Researcher: How can a small helical binder grip a surface that mixes acids, arginines and exposed aromatic rings, where burying a polar group means replacing the water around it? The target is a DUF3617 family protein from Pseudomonadota.

Target: MSGHRGFMRKLTFRNVMVAGAAMLLAGPLTGYGQNSASADTTVEALPLKRGYYVRSGTPCNRASRADVFSLVTRKGMNLNCTFKKIEKTGATTYRVTQECSSSGAAWGRPDEIETSTDTYEIPNETSYNVTYDGGYQASARYCAQSSMSPEYRSNDISDLIK

Starting binder: SSLYMYFKQQIYQFRYDFQILKKSGASKEDLEELEKEIEEAKELYKKVKLSEEDRKKIEEELKEVEEMIKKN

Here is the predicted structure of the unmutated complex.
Amino acid sequence: MSGHRGFMRKLTFRNVMVAGAAMLLAGPLTGYGQNSASADTTVEALPLKRGYYVRSGTPCNRASRADVFSLVTRKGMNLNCTFKKIEKTGATTYRVTQECSSSGAAWGRPDEIETSTDTYEIPNETSYNVTYDGGYQASARYCAQSSMSPEYRSNDISDLIK
Amino acid sequence: SSLYMYFKQQIYQFRYDFQILKKSGASKEDLEELEKEIEEAKELYKKVKLSEEDRKKIEEELKEVEEMIKKN
Repeated sequence: MSGHRGFMRKLTFRNVMVAGAAMLLAGPLTGYGQNSASADTTVEALPLKRGYYVRSGTPCNRASRADVFSLVTRKGMNLNCTFKKIEKTGATTYRVTQECSSSGAAWGRPDEIETSTDTYEIPNETSYNVTYDGGYQASARYCAQSSMSPEYRSNDISDLIK
Repeated sequence: SSLYMYFKQQIYQFRYDFQILKKSGASKEDLEELEKEIEEAKELYKKVKLSEEDRKKIEEELKEVEEMIKKN
């Protein structure tokens, strides 16, 4: 009971599941693989370093929950998502289909499960631009866990990013 | 869309955080921090294109959380 000071912050491990959505620094970077001149090639993984990705322009050690856009794992762009298909659509562009859960059961709500396809541009191993269904765009870049704010530094993510 | 699913999870997280704060005897500072995070999320929702159906669902869930907090 007396541990309530900062408890909200210490729930950050659960926020790892929430951090996958692109918030919201819109990049106008739209050059995504709408060109189908070559057959799209299914690949096994995105060429991204696994770990935390933070809104481009926000310092790693000052990222709020809303600024942490993803925890890229072997299995998905977040803990609540699983890659179903990854298609390379251009030199640096990918069409990524994932099945994601709202995780509603953990909150006393029905789980909602959706499969969705988003477009990623990945100019290097440590940054991405994503275009979601409906055209919204966001940009994120890798932050080493040791550079994150304290609540993220304490998470044990080693098994998730192998 | 994966953005809709993310917003849904974010709102569920706010609900859980409030329930924990209420159960543990939250300080004023803890509640103010939660309210600040909720307001930041609302500004984000305004900038995002969602279907009308998805937007209504998000707004309804968020309103429920805000009403829970107000009753405290």

Modeller: All structures and binding outcomes here are predicted, not measured. Mutations are in the binder, and their contact partners belong to the target. Each variant is compared with the template, the best design so far.

Researcher: Leu44, in helix 2, grazes target Tyr136. Would Leu44Phe count as affinity maturation?

Modeller: No, predicted affinity stays flat. The ring packs against Tyr136, but binder Tyr16 loses its hydrogen bond to Arg14, perhaps offsetting that.

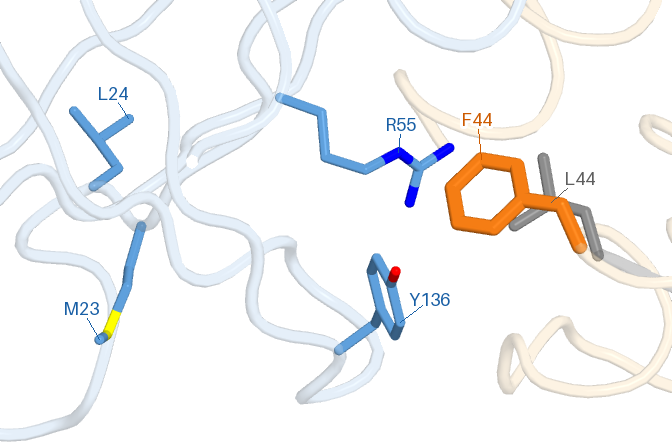
Leu44Phe near target Arg55 and Tyr136, with the old side chain gray, the new one orange and target residues blue. Only one of the repeated predictions is pictured each time, with dashes for its possible hydrogen bonds; only those that persist from model to model count as bonds in the text.

Researcher: Ser24, in helix 1, has no stable partner. Would you expect Ser24Asp to help engagement?

Modeller: No, modelled engagement seems unaffected. Aspartate finds no partner either.

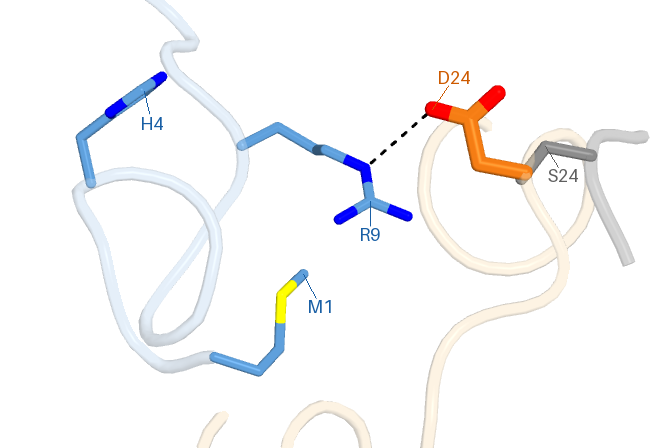
Ser24Asp with target Met1, His4 and Arg9.

Researcher: In helix 3, Glu61 and Glu64 both form salt bridges with Arg109. Does Glu61Lys/Glu64Asp compromise binding?

Modeller: Yes, predicted binding suffers, and no reliable pose emerges. Reversing one charge and shortening the other side chain plausibly weakens the pairing with Arg109.

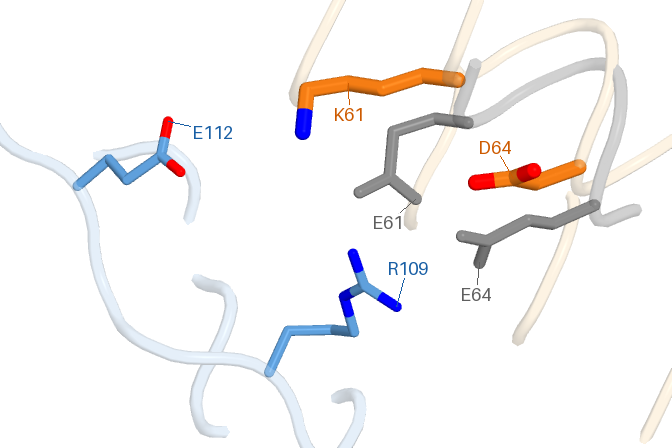
Glu61Lys/Glu64Asp with target Arg109 and Glu112.

Researcher: Gln10, in helix 1, brushes Ala66, while Asp54, in helix 3, lacks a lasting contact. What's Gln10Leu/Asp54Arg likely to do to binding?

Modeller: Likely enhance it, so this becomes the template. Leu10 rests against Arg65 and Ala66, and Arg54 pairs with Glu114. Either the nonpolar packing or the complementary charge could explain the gain.

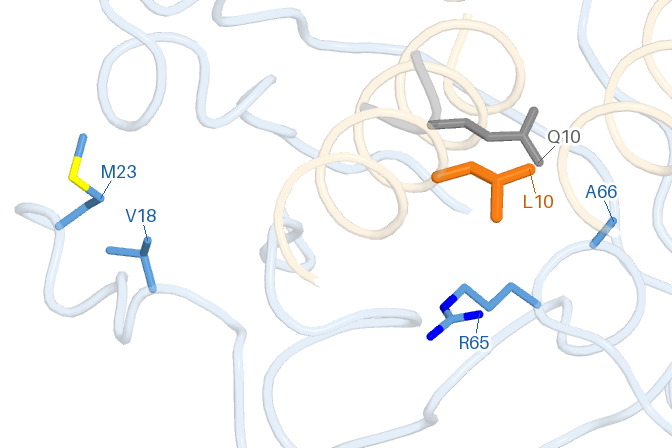
Gln10Leu with target Arg65 and Ala66.

Researcher: In helix 1, Ser2 hydrogen-bonds to Asp118 and, through its backbone, Ser116. Arg15 lies against Trp107, near the like-charged Arg109. Does Ser2Leu/Arg15Tyr compromise recognition?

Modeller: No, predicted recognition is unaffected, though the pose shifts. Leu2 keeps the backbone bond but trades Asp118 for packing on Tyr132, while Tyr15 meets Ala106 and Trp107. These exchanges may cancel.

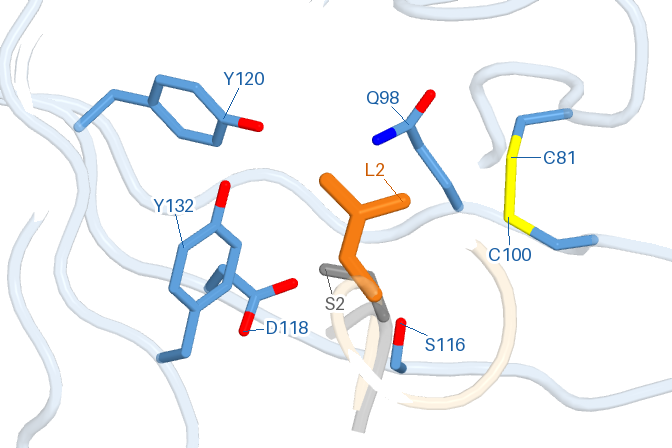
Ser2Leu with target Ser116, Asp118 and Tyr132.

Researcher: Further along helix 1, Tyr12 contacts Ala106 and Trp107, and Tyr16 skims Trp107. Would Tyr12Arg/Tyr16Trp mature affinity?

Modeller: No, computed affinity holds level. In a shifted pose, Arg12 bonds to Ser102, Ser103 and Glu112, and Trp16 packs against Phe13 and Trp107. The new polar bonds may only repay the cost of shedding water.

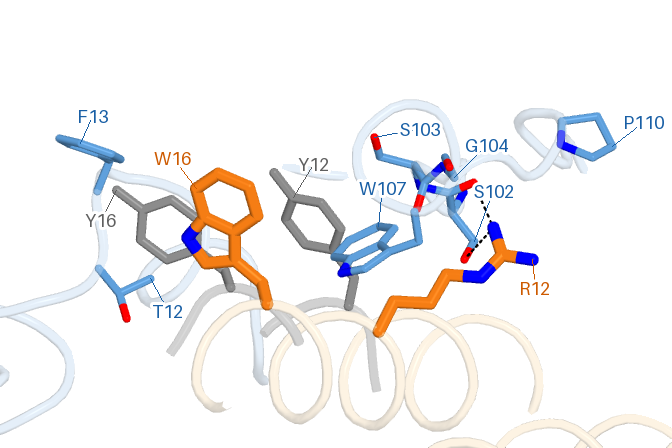
Tyr12Arg/Tyr16Trp with target Phe13, Ser102, Ser103 and Trp107.

Researcher: Phe14, in helix 1, leans on Arg65, and Ala41, in helix 2, just reaches Ala66. Should Phe14Ile/Ala41Lys help engagement?

Modeller: No, it should hinder it. The binder moves, Ile14 holds no contact, and Lys41 sits near Arg55. Both charge repulsion and the loss of a ring against arginine could contribute.

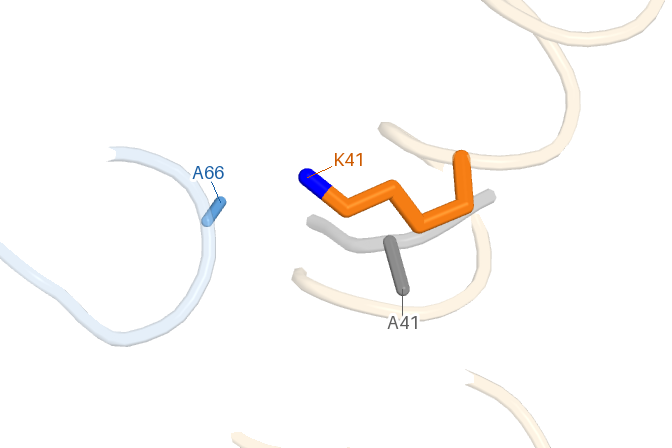
Ala41Lys with target Ala66.

Researcher: Tyr4, in helix 1, packs against Glu112 and hydrogen-bonds to it. Glu33, in helix 2, has no regular partner. Does Tyr4Leu/Glu33Leu compromise binding?

Modeller: Yes, severely in the prediction, with no trustworthy pose. Leucine cannot replace the tyrosine's hydrogen bond, a plausible cause, though Glu33Leu may share the blame.

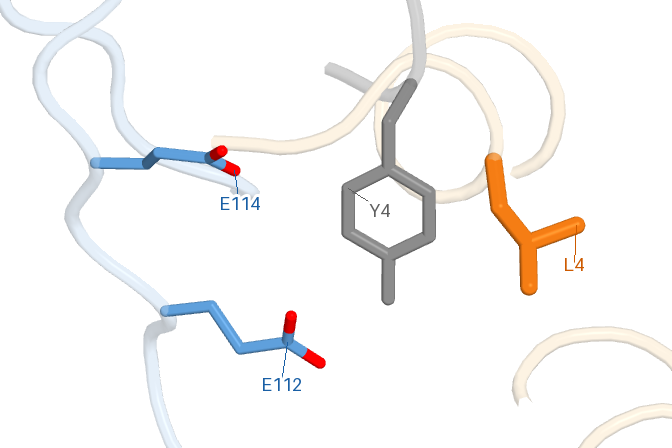
Tyr4Leu laid onto the template's pose, with target Glu112 and Glu114.

Researcher: Met5, in helix 1, nestles among Cys100, Ser102, Glu112 and Glu114. What's Met5His likely to do?

Modeller: Likely strengthen binding, and it joins the template. Histidine fills much the same space while hydrogen-bonding to Ser102 and Glu114. This lone mutation suggests that the polar patch rewards a side chain able to both pack and bond.

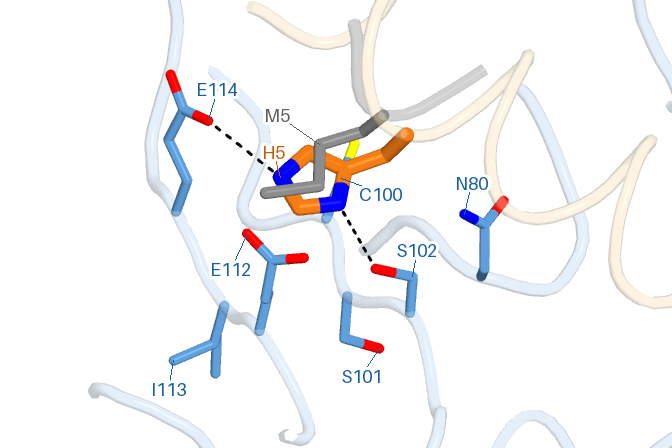
Met5His with target Cys100, Ser102, Glu112 and Glu114.

Researcher: In helix 2, Glu32 has no settled contact and Leu34 grazes Arg65. Does Glu32Asp/Leu34Asn compromise recognition?

Modeller: Yes, predicted recognition falls sharply, and the pose is uncertain. Such sparse contacts don't explain it. Both replacements are poorer helix formers, so the binder's fold may suffer.

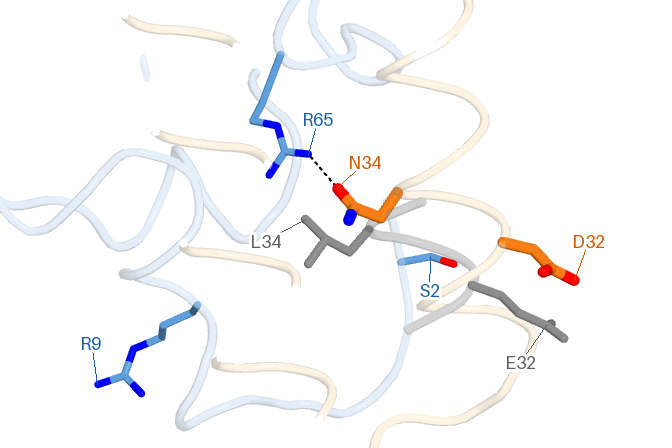
Glu32Asp/Leu34Asn with target Ser2, Arg9 and Arg65.

Researcher: Also in helix 2, Asp30 brushes Arg5 and Glu40 hydrogen-bonds to Ser64. Would Asp30Gln/Glu40Pro mature affinity?

Modeller: No, it greatly erodes predicted affinity. Gln30 has no partner, Pro40 meets Ala66 instead of Ser64, and binder Phe14 leaves Arg65 as the pose changes. Proline, lacking a backbone amide hydrogen, may distort the helix.

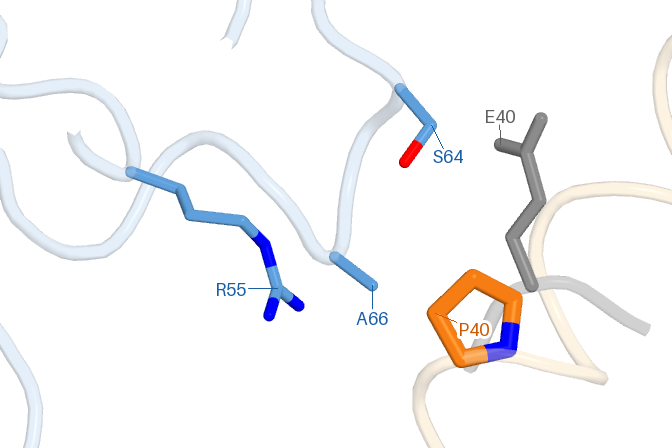
Glu40Pro with target Arg55, Ser64 and Ala66.

Researcher: Gln9, in helix 1, hardly reaches Asn80, and Lys47, in helix 2, sits near the like-charged Arg55. Would you expect Gln9Asn/Lys47Glu to help engagement?

Modeller: Yes, it should help, and both mutations carry forward. In an adjusted pose, Asn9 bonds to the Ser101 backbone and packs against Ser102, while Glu47 hydrogen-bonds to Tyr136. Relieving the repulsion probably helps too, but the contributions aren't separable.

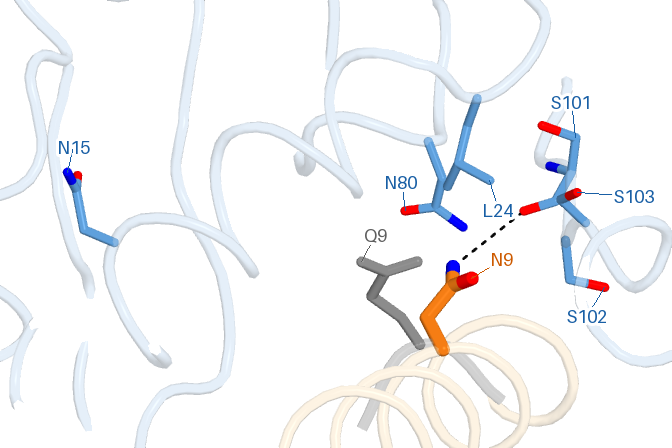
Gln9Asn with target Asn80, Ser101 and Ser102.

Researcher: Phe14 still lies against Arg65, and Asp30 now forms a salt bridge with Arg9. Does Phe14Leu/Asp30Met compromise binding?

Modeller: Yes, predicted binding drops steeply, without a dependable pose. Losing the ring, the acid or both could be responsible.

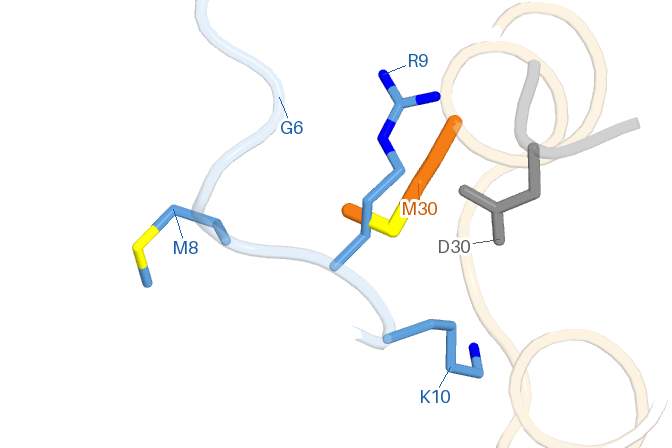
Asp30Met laid onto the template's pose, with target Met8 and Arg9.

Researcher: Tyr12 now contacts Met17 and Trp107, and Glu61 pairs with Arg109. What's Tyr12Ala/Glu61Asp likely to do to binding?

Modeller: Likely nothing. The pose shifts and Ala12 only skims Ala106 and Trp107, but Asp61 keeps the salt bridge and meets Trp107. The ring at binder position 12 appears dispensable.

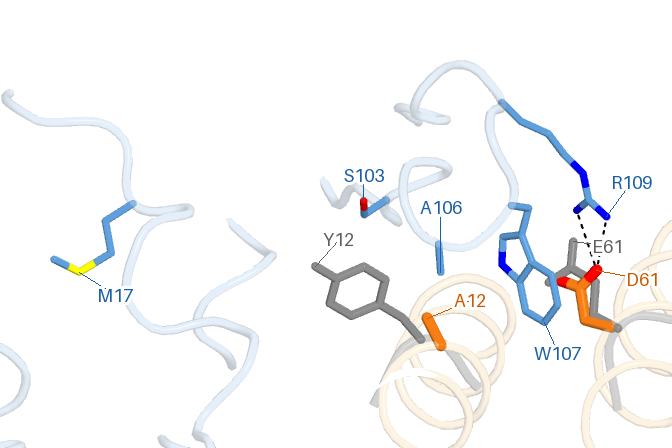
Tyr12Ala/Glu61Asp with target Ala106, Trp107 and Arg109.

Researcher: Gln19, in helix 1, rests on Trp107, and Arg54 pairs with Glu114. Does Gln19Asn/Arg54Met compromise recognition?

Modeller: No, modelled recognition is about the same. Asn19 loses contact and Met54 merely brushes Glu114, so that salt bridge seems optional here.

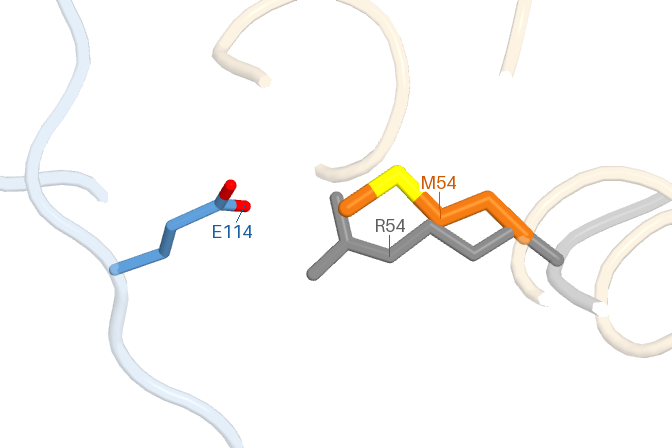
Arg54Met with target Glu114.

Researcher: Gln13, in helix 1, touches Met17 and Arg65, while Lys36, in helix 2, touches Met1. Would Gln13Glu/Lys36Trp mature affinity?

Modeller: Yes, predicted affinity improves, making this the template. Glu13 forms a salt bridge with Arg65 as binder Glu37 loses its own, and Trp36 packs against Ser2 and Ser64. A better-placed acid, broader packing or both may account for it.

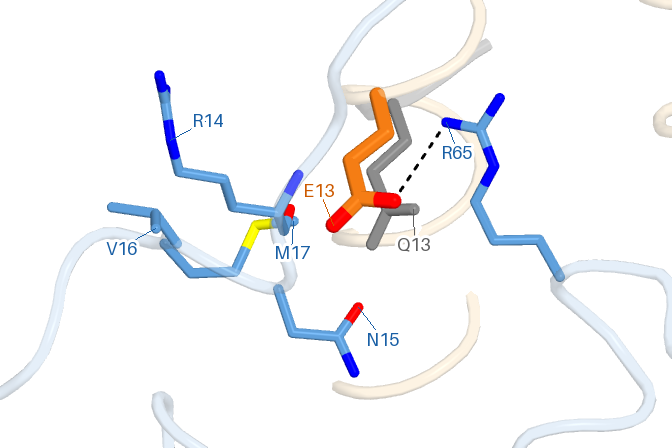
Gln13Glu with target Met17 and Arg65.

Researcher: The backbone of Ser1, at the binder's tip, bonds to Glu114. Arg15 bonds to the Ala106 backbone and packs against Ala106 and Trp107. Should Ser1Asn/Arg15Met help engagement?

Modeller: No, it should hinder it badly. Both hydrogen bonds vanish as the pose shifts: Asn1 only grazes Glu114, Ser116 and Tyr132, and Met15 retains just Trp107. Since tyrosine was tolerated at position 15 earlier, arginine itself may not be essential.

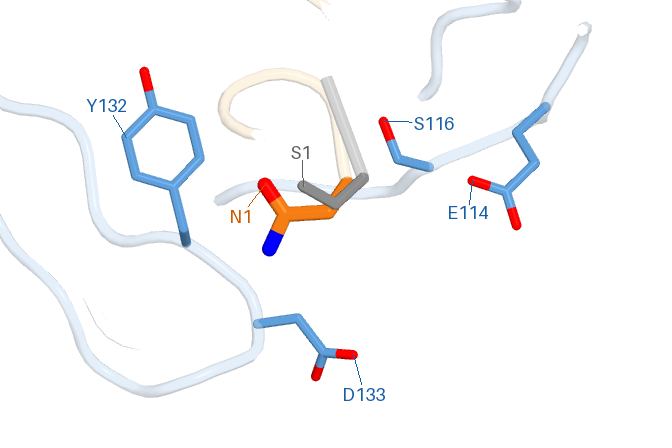
Ser1Asn with target Glu114, Ser116 and Tyr132.

Researcher: Phe14 remains on Arg65, and Glu33 now lies against Arg5 and Gly6. Does Phe14Arg/Glu33Asp compromise binding?

Modeller: Yes, heavily in the prediction, leaving no credible pose. Arg14 on the binder would put a positive charge beside Arg65. Every variant lacking this phenylalanine fares worse, although each carries a second mutation.

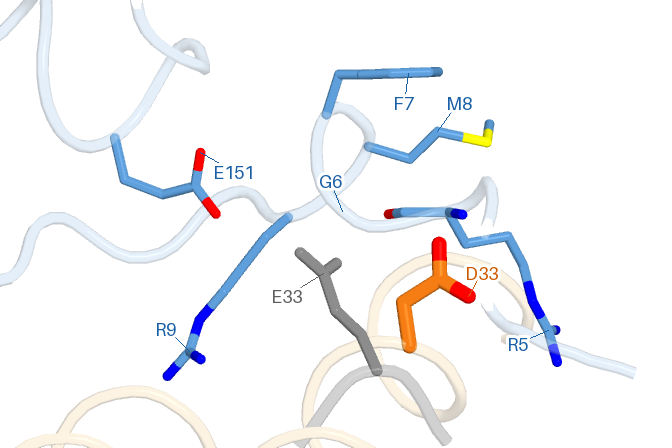
Glu33Asp laid onto the template's pose, with target Arg5 and Gly6.

Researcher: His5 sits against Cys100, Ser101 and Glu112 and bonds to Ser102 and Glu114. Leu34 has no persistent contact. What's His5Gly/Leu34Ile likely to do?

Modeller: Likely diminish binding greatly. Gly5 scarcely reaches Ser102, and Ile34 remains without a partner. Emptying the histidine's niche is the probable cause, though either mutation could also weaken its helix.

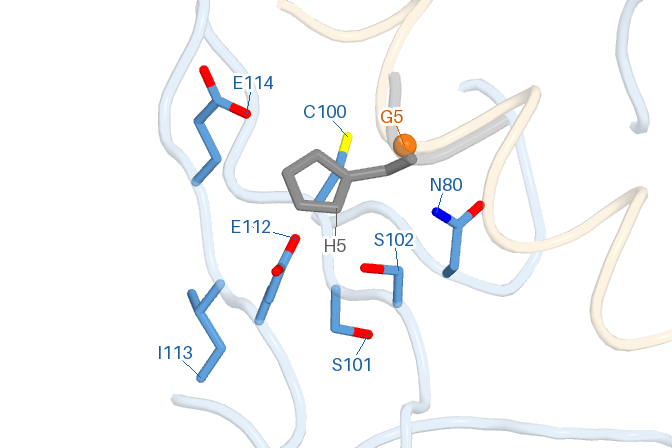
His5Gly with target Cys100, Ser102, Glu112 and Glu114.

Researcher: Which design comes out best?

Modeller: The one carrying Met5His/Gln9Asn/Gln10Leu/Gln13Glu/Lys36Trp/Lys47Glu/Asp54Arg. It is predicted to bind far better than the start, with a confidently modelled interface.

Final binder: SSLYHYFKNLIYEFRYDFQILKKSGASKEDLEELEWEIEEAKELYKEVKLSEERRKKIEEELKEVEEMIKKN

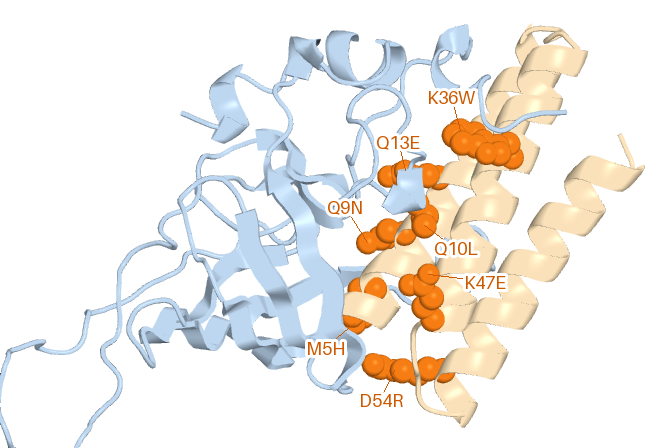
The final complex, with the target pale blue, the binder pale orange and the mutated side chains as orange spheres.

Researcher: So what does this target want from a binder?

Modeller: The predictions favor a first helix that hydrogen-bonds to the target's strands. Binder His5, against Ser102 and Glu114, has the clearest support. Support for the rest comes from paired mutations: Ser1 at Glu114, Tyr4 at Glu112 and Asn9 at Ser101.

Around target Arg65, they favor an aromatic at binder position 14, a nonpolar side chain at 10 and an acid at 13, with tryptophan at 36 against Ser64. Acids also suit position 47, near Arg55 and Tyr136, and positions 61 and 64, toward Arg109. Positions 12, 24 and 54 look more forgiving.

The predictions argue against positive charges facing the target's arginines, stripping the side chain from position 5, and proline or other poor helix formers in helix 2, even where it hardly meets the target.